The target is the head decoration protein.

Target sequence: MAEITRDINYTTENELVIGVDAKTSNVLPTTATAYKRGDVVVVDGATNVATHPETATGYHAIIAQDVSVEQATSHAASGIEIPVYVGGEFNAFECSVNGTKLDKAGRLLARAYATNAGLSLTLKLPAGIEDK

Starting binder: SDEDDEDMEELKELFKEMREWAEENGFDTEAFDEVEEDLDEWTYEEFKKFLKEFRKMAPDILKKKE

Structure prediction before any mutation:
Amino acid sequence: MAEITRDINYTTENELVIGVDAKTSNVLPTTATAYKRGDVVVVDGATNVATHPETATGYHAIIAQDVSVEQATSHAASGIEIPVYVGGEFNAFECSVNGTKLDKAGRLLARAYATNAGLSLTLKLPAGIEDK
Amino acid sequence: SDEDDEDMEELKELFKEMREWAEENGFDTEAFDEVEEDLDEWTYEEFKKFLKEFRKMAPDILKKKE
Repeated sequence: MAEITRDINYTTENELVIGVDAKTSNVLPTTATAYKRGDVVVVDGATNVATHPETATGYHAIIAQDVSVEQATSHAASGIEIPVYVGGEFNAFECSVNGTKLDKAGRLLARAYATNAGLSLTLKLPAGIEDK
Repeated sequence: SDEDDEDMEELKELFKEMREWAEENGFDTEAFDEVEEDLDEWTYEEFKKFLKEFRKMAPDILKKKE
């Protein structure tokens, strides 16, 4: 089928989302803070502000697009939200904490947290890639 | 050295205790199953990190279930 030519054979930089049913939402960034696509973030239920956790636990969402320090500062001051994923299946190799990709233990912790906290997020390892 | 071997053995015992605790408290243990399947592929530092962080996150999850 012609529809598979680009999405399968290329080193596309955004293999973060697995499947077709990622659910999005919007959150407020924190001033003077950069966000990278794939960052797991903690979202304050009262303020809707996203912050970076110390480890890949306690998070509620995954950043959907890169946000520079300058963009985050402007958005925080203006009340303009940034997109995140709150549901779906995600490639654990593309997830990160504050721009740093997870290591083996971190990927497993992120997966265990999502399952046990009852998040609508599922982190997976793509077929054919071993967690070494 | 022999101390590294003993430290790893202590971590393996802690792992078993934490797995049992997780089962008793209704946690999904898939992560523990994956570690056990590839135990020889885990370094001391990776194993220590997993156990330390799991111990930190588990109480928070239990409090949210109240």

All structures here are computed, and whether a mutation strengthens, weakens or maintains binding is likewise predicted rather than measured.

The first mutant is D28F/K64G. Binder Asp28, in a loop, rests against target Thr115 and forms a backbone hydrogen bond with Asn116, while Lys64 in helix 3 grazes target Tyr113. The mutant is far inferior by the score, and the starting design remains the parent. No reliable complex is predicted. A bulky ring may crowd the loop, or glycine may loosen the helix.

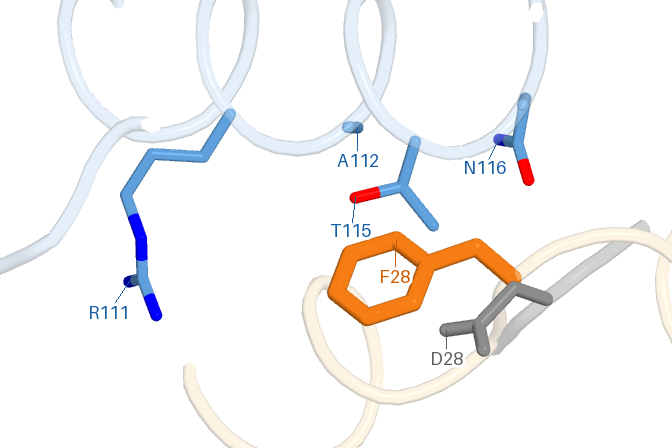
D28F near target Thr115 and Asn116, with the old side chain gray, the new one orange and target residues blue. Each close-up shows one of several predicted models, with close polar atoms joined by dashes; the discussion ignores those that don't recur across predictions.

E30Y/V35W alters helix 2, where Glu30 and Val35 only brush target Arg111 and Leu108, respectively. The pair is expected to hurt greatly and is dropped. The binder has no dependable placement, perhaps because the interface edge lacks room for one or both aromatic rings.

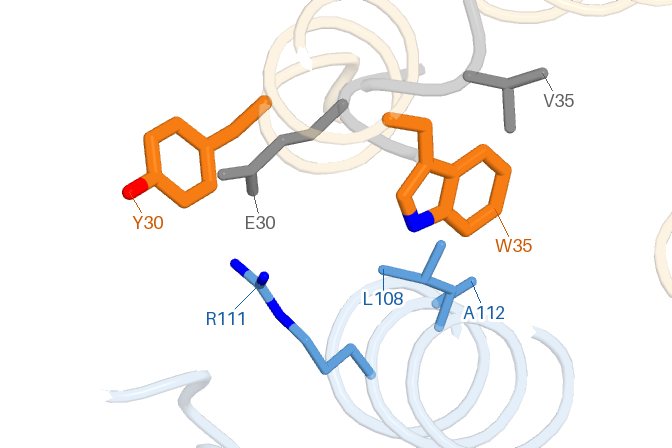
E30Y/V35W with target Leu108, Arg111 and Ala112.

E30D shortens the same glutamate beside target Arg111. The score is essentially unchanged, and the parent stays. Asp30 makes no lasting target contact, suggesting that the original touch contributes little.

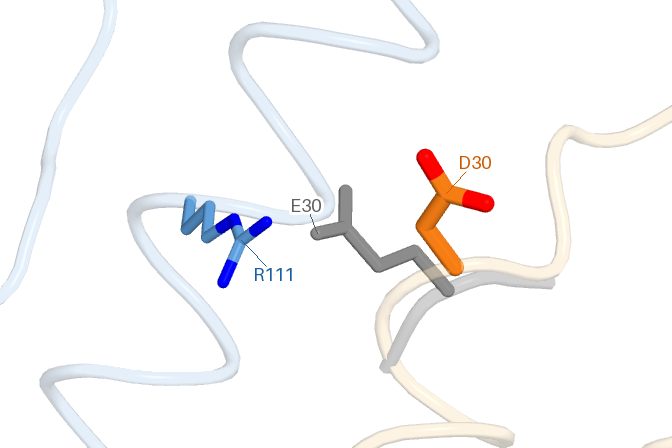
E30D beside target Arg111.

I61W replaces a helix 3 isoleucine lying against target Tyr113 and Asn116. This mutant is much inferior by the score and is set aside. Its docking is uncertain; the indole is probably too large for the space that isoleucine fills.

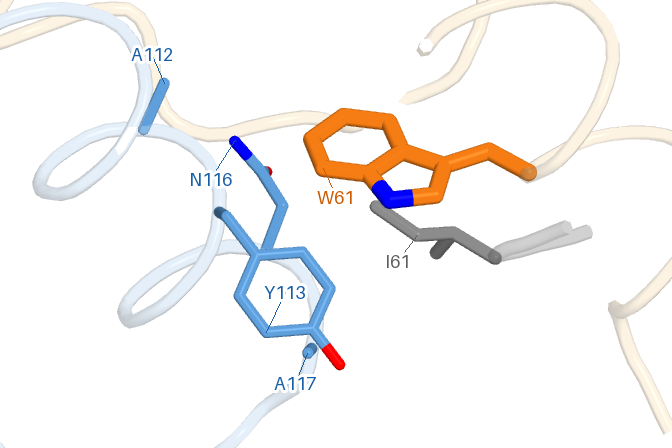
I61W among target Ala112, Tyr113, Asn116 and Ala117.

F27L/D28N changes neighboring loop residues: Phe27 touches target Asn116, and Asp28 meets Thr115 and Asn116. The combination is expected to help greatly and becomes the parent. Leu27 and Asn28 keep the same contacts, including the backbone hydrogen bond, so contacts do not explain the gain. A smaller, uncharged loop may sit better on this polar patch, but neither mutation can be credited alone.

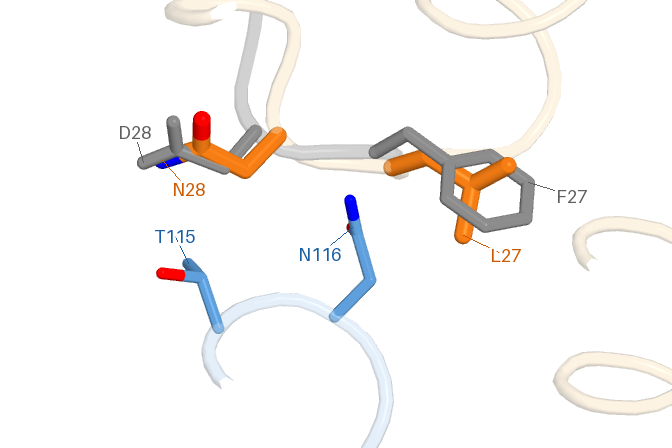
F27L/D28N against target Thr115 and Asn116.

In helix 3, E46D shortens a glutamate that forms a salt bridge with target Lys104. The mutant is inferior by the score and is not kept. Binder Asp38 now pairs with Lys104, but Asp46 lies close to target Asp103, and repulsion between these acids is a likely cost.

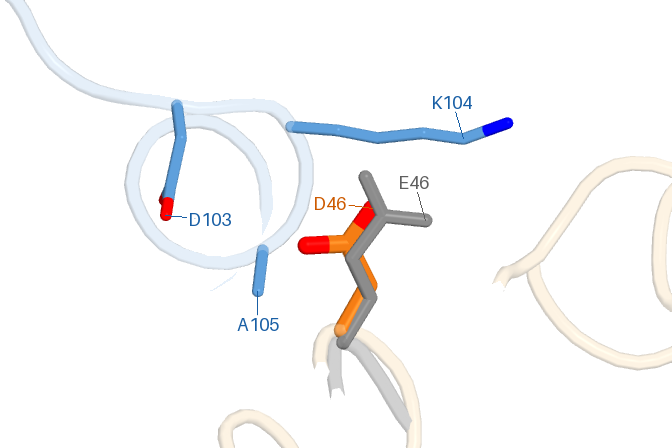
E46D near target Asp103, Lys104 and Ala105.

L27E puts an acid in place of the loop leucine touching target Asn116. It is expected to hurt severely, so Leu27 stays. No trustworthy binding mode emerges, possibly because the loop needs a nonpolar side chain here to hold its shape.

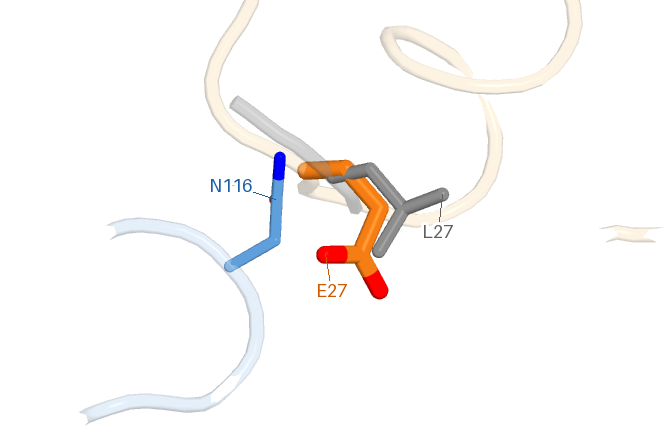
L27E, laid onto the parent's pose, near target Asn116.

W42F reduces the loop tryptophan that spans target Lys104, Ala105 and Leu108. By the score the mutant is far inferior, and it is discarded. Phe42 still reaches Lys104 and Leu108 but misses Ala105. Binder Ala31 also leaves Leu108, and Glu46 loses its salt bridge, suggesting that the larger ring both covers this patch and positions its neighbors.

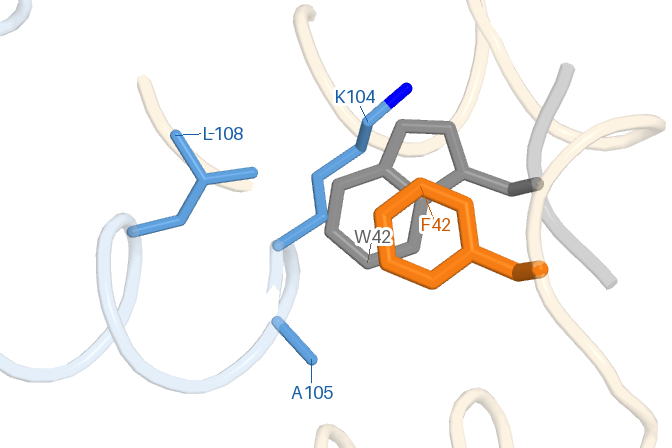
W42F over target Lys104, Ala105 and Leu108.

E46D/E53A shortens the partner of target Lys104 again and truncates Glu53 in helix 3, which hydrogen bonds to target Thr55 and lies against Thr55 and Leu109. A large penalty is expected, and the parent stands. Asp46 again approaches Asp103, while Ala53 retains only Leu109. Since E46D alone costs less, losing Thr55 probably adds to the damage.

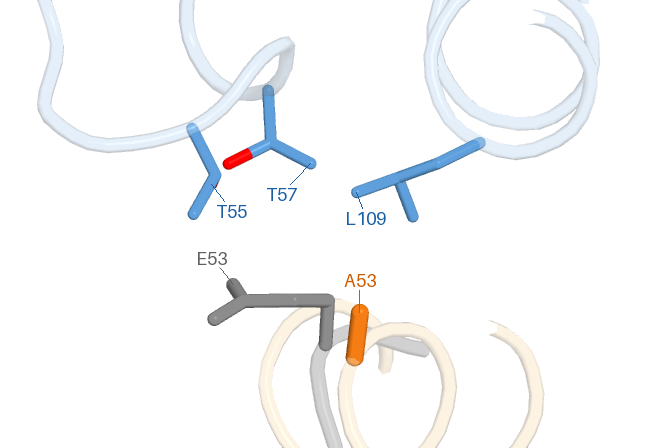
E53A with target Thr55, Thr57 and Leu109.

N28D/E53L restores the loop aspartate at target Thr115 and Asn116 and replaces the glutamate bonded to Thr55. This pair is expected to hurt and is not adopted. Asp28 keeps the loop contacts, and Leu53 touches Thr55 and Leu109 without the hydrogen bond. Binder Met57 gains Leu109 as Phe50 loses it, and Lys64 bonds to target Tyr113. The missing bond to Thr55 or the restored charge could be responsible.

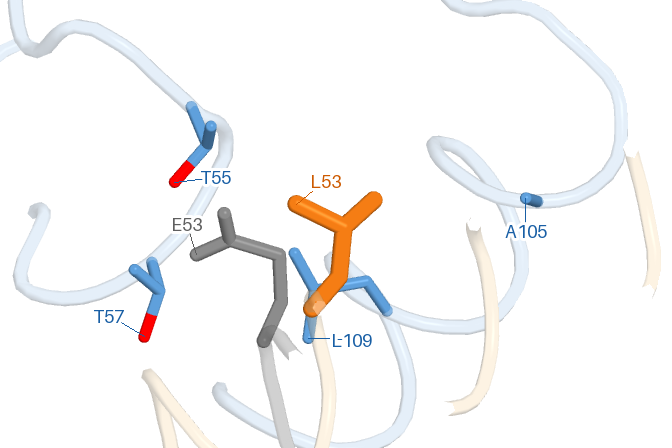
E53L with target Thr55, Thr57, Ala105 and Leu109.

L27D/K49M replaces the leucine at target Asn116 and a helix 3 lysine that pairs with target Asp103 and touches Ala105. The mutant is far inferior by the score and is abandoned. Its position on the target is unresolved. An acid at 27 may be enough, as with L27E, although methionine also cannot form the salt bridge.

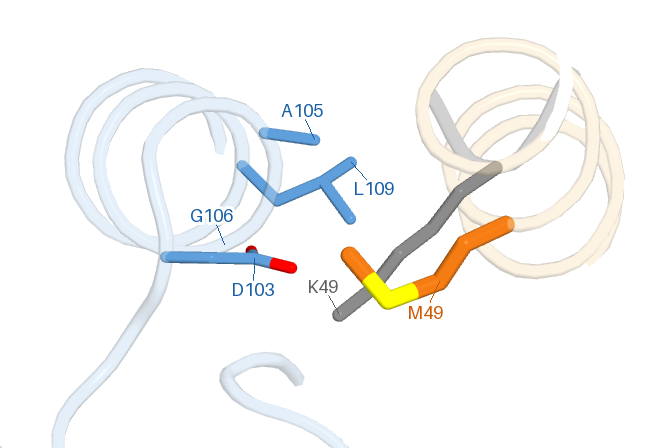
K49M near target Asp103, Ala105 and Leu109.

V35Y/M57T changes the valine skimming target Leu108 and the helix 3 methionine that reaches target Thr57, Ala112 and Tyr113. Together they are expected to hurt substantially, and neither is retained. No credible complex forms in the model. Threonine may be too short to span the methionine's patch, and an aromatic at 35 may again cause crowding.

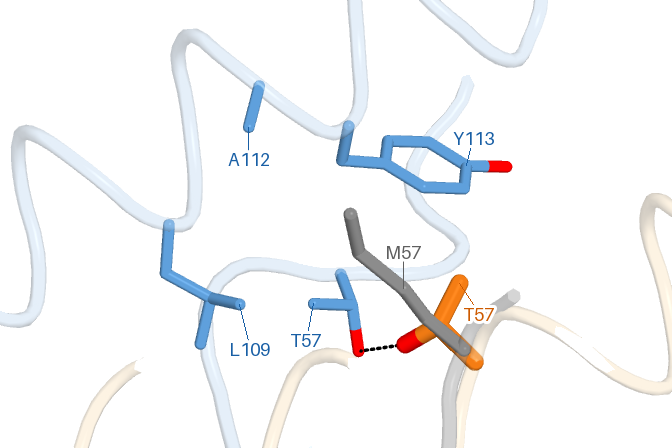
M57T with target Thr57, Ala112 and Tyr113.

E46Q neutralizes the glutamate paired with target Lys104. The mutant scores about level with the parent, which is kept. Gln46 rests on Lys104 and binder Asp38 takes over the salt bridge, while Glu41 loses its backbone hydrogen bond to that lysine. The charge at 46 thus seems dispensable, consistent with E46D suffering from where it places its acid.

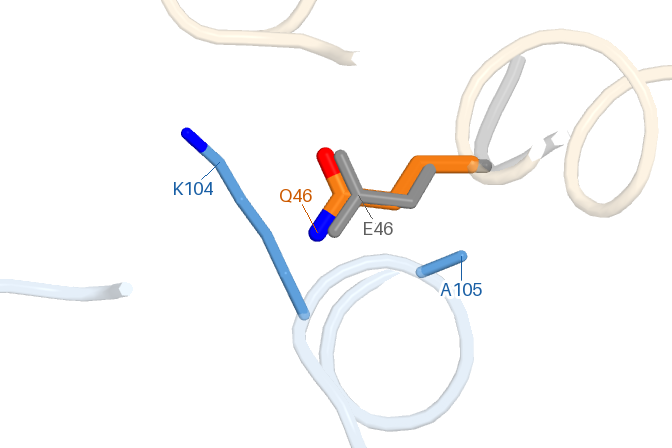
E46Q beside target Lys104 and Ala105.

F50T/E53D shrinks two helix 3 residues: Phe50 covers target Leu108 and Leu109, and Glu53 contacts Thr55 and Leu109. The score marks this mutant as far inferior, leaving the parent in place. Docking becomes unreliable, plausibly because threonine covers the leucines poorly, aspartate falls short of Thr55, or both.

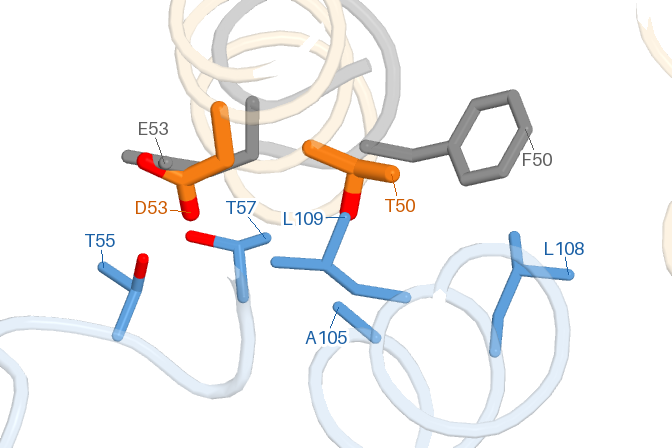
F50T/E53D with target Thr55, Leu108 and Leu109.

K65R exchanges a lysine near the end of helix 3 that has no persistent target contact. It is expected to help and is carried into the new parent. Arg65 hydrogen bonds to the backbone of target Asn116. The longer reach and multiple donors of arginine probably secure this end of the helix.

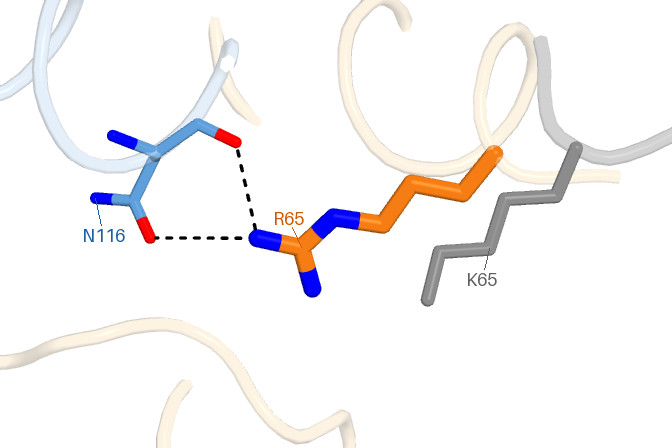
K65R near target Asn116.

K49D/F50L reverses the charge facing target Asp103 and Ala105 and trims the ring on Leu108 and Leu109. The mutant is much inferior by the score and goes no further. Asp49 has no stable target contact, Leu50 keeps only Leu109, and binder Glu46 no longer rests on Lys104. The lost salt bridge and thinner nonpolar cover may both matter.

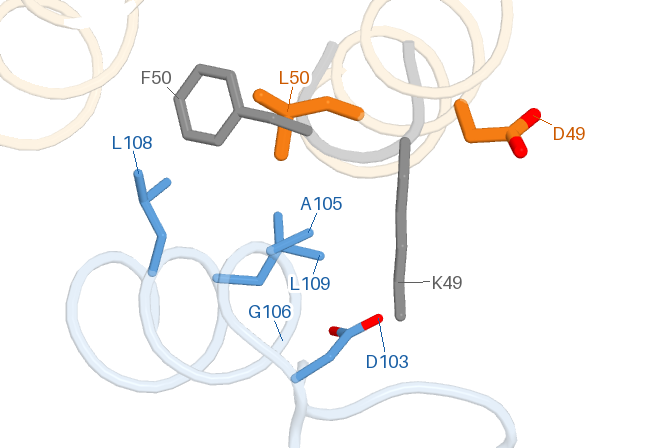
K49D/F50L with target Asp103, Ala105, Leu108 and Leu109.

E41Y/F54N replaces loop Glu41, which has a backbone hydrogen bond with target Lys104, and Phe54 in helix 3, which lightly touches target Leu109 and Asn116. These mutations are expected to hurt badly and are left behind. The model finds no convincing arrangement. Phe54 may support the binder's core, though tyrosine could also disturb the loop.

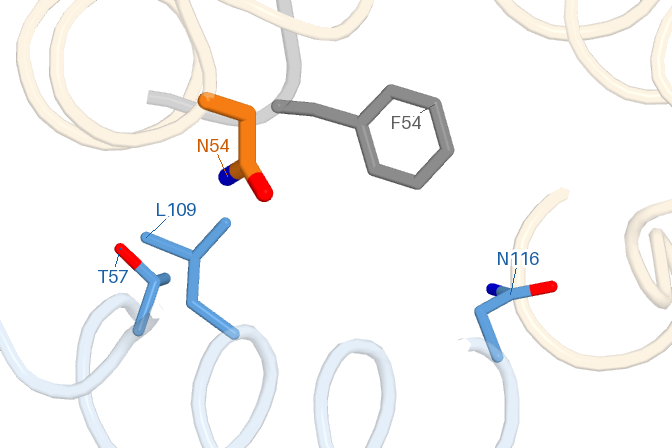
F54N, laid onto the parent's pose, near target Thr57, Leu109 and Asn116.

F15V/M18Q alters two helix 1 residues, neither in steady contact with the target. The mutant is superior by the score and becomes the parent. The new residues also stay off the target, but binder Phe50 gains target Ala105 and Ala112, and Phe54 gains Ala112. Packing is lost between Leu27 and Asn116, Glu34 and Leu108, and Glu46 and Lys104. Repacking within the binder may seat helix 3 more closely, though the two mutations are not separated.

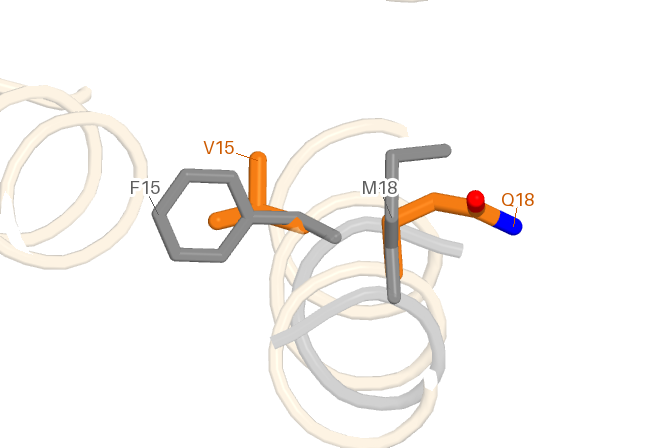
F15V/M18Q, with the previous binder laid onto the new pose and no target residue close enough to draw.

L27I swaps the loop leucine, now only grazing target Asn116, for its isomer. It is expected to hurt, and Leu27 is retained. Ile27 grazes Asn116 too, but binder Arg65 loses a hydrogen bond to that residue. Branching nearer the backbone may shift the local geometry.

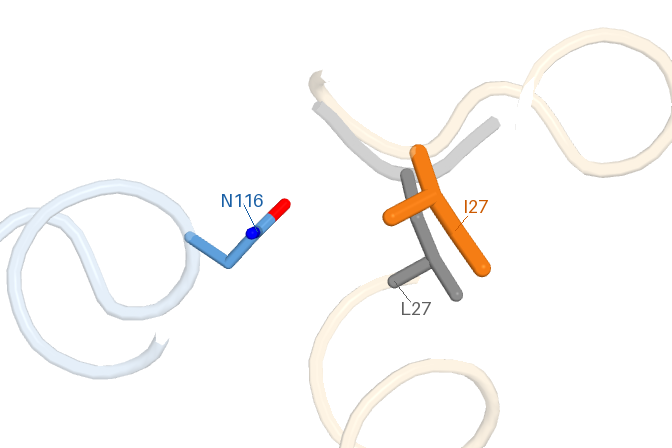
L27I beside target Asn116.

The best design carries F15V/M18Q/F27L/D28N/K65R. It is far superior to the starting binder by the score, and its interface is predicted with confidence.

Final binder: SDEDDEDMEELKELVKEQREWAEENGLNTEAFDEVEEDLDEWTYEEFKKFLKEFRKMAPDILKKRE

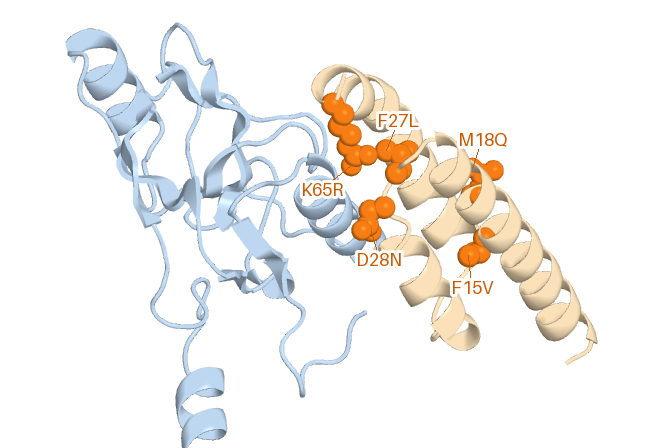
The final complex, with the target pale blue, the binder pale orange and side chains that differ from the start as orange spheres.

The predictions favor broad nonpolar cover of the target's helical face at Ala105, Leu108, Leu109, Ala112 and Tyr113. The binder supplies it through the large rings of Trp42, Phe50 and Phe54, together with Ala31, Met57 and Ile61. Tryptophan at 42 is directly supported, whereas the evidence at 50, 54 and 57 comes from paired mutations.

Around this center, the models favor matched polar partners: binder Lys49 for target Asp103, Glu34 for Arg111, Glu53 for Thr55, and a backbone hydrogen bond between Glu41 and Lys104. Target Thr115 and Asn116 suit a loop with Leu27 and Asn28, and Asn116 also takes hydrogen bonds from Arg65. Position 46 accepts glutamate or glutamine, and the Val15/Gln18 pair appears to help from outside the interface.

The predictions disfavor an acid or isoleucine at 27, aspartate at 46 near target Asp103, tryptophan at 61 and smaller residues in the nonpolar center. Mutants that add aromatic rings at 28, 30, 35 or 41, or replace Lys49 or Glu53, also fare poorly, although each carries a second mutation.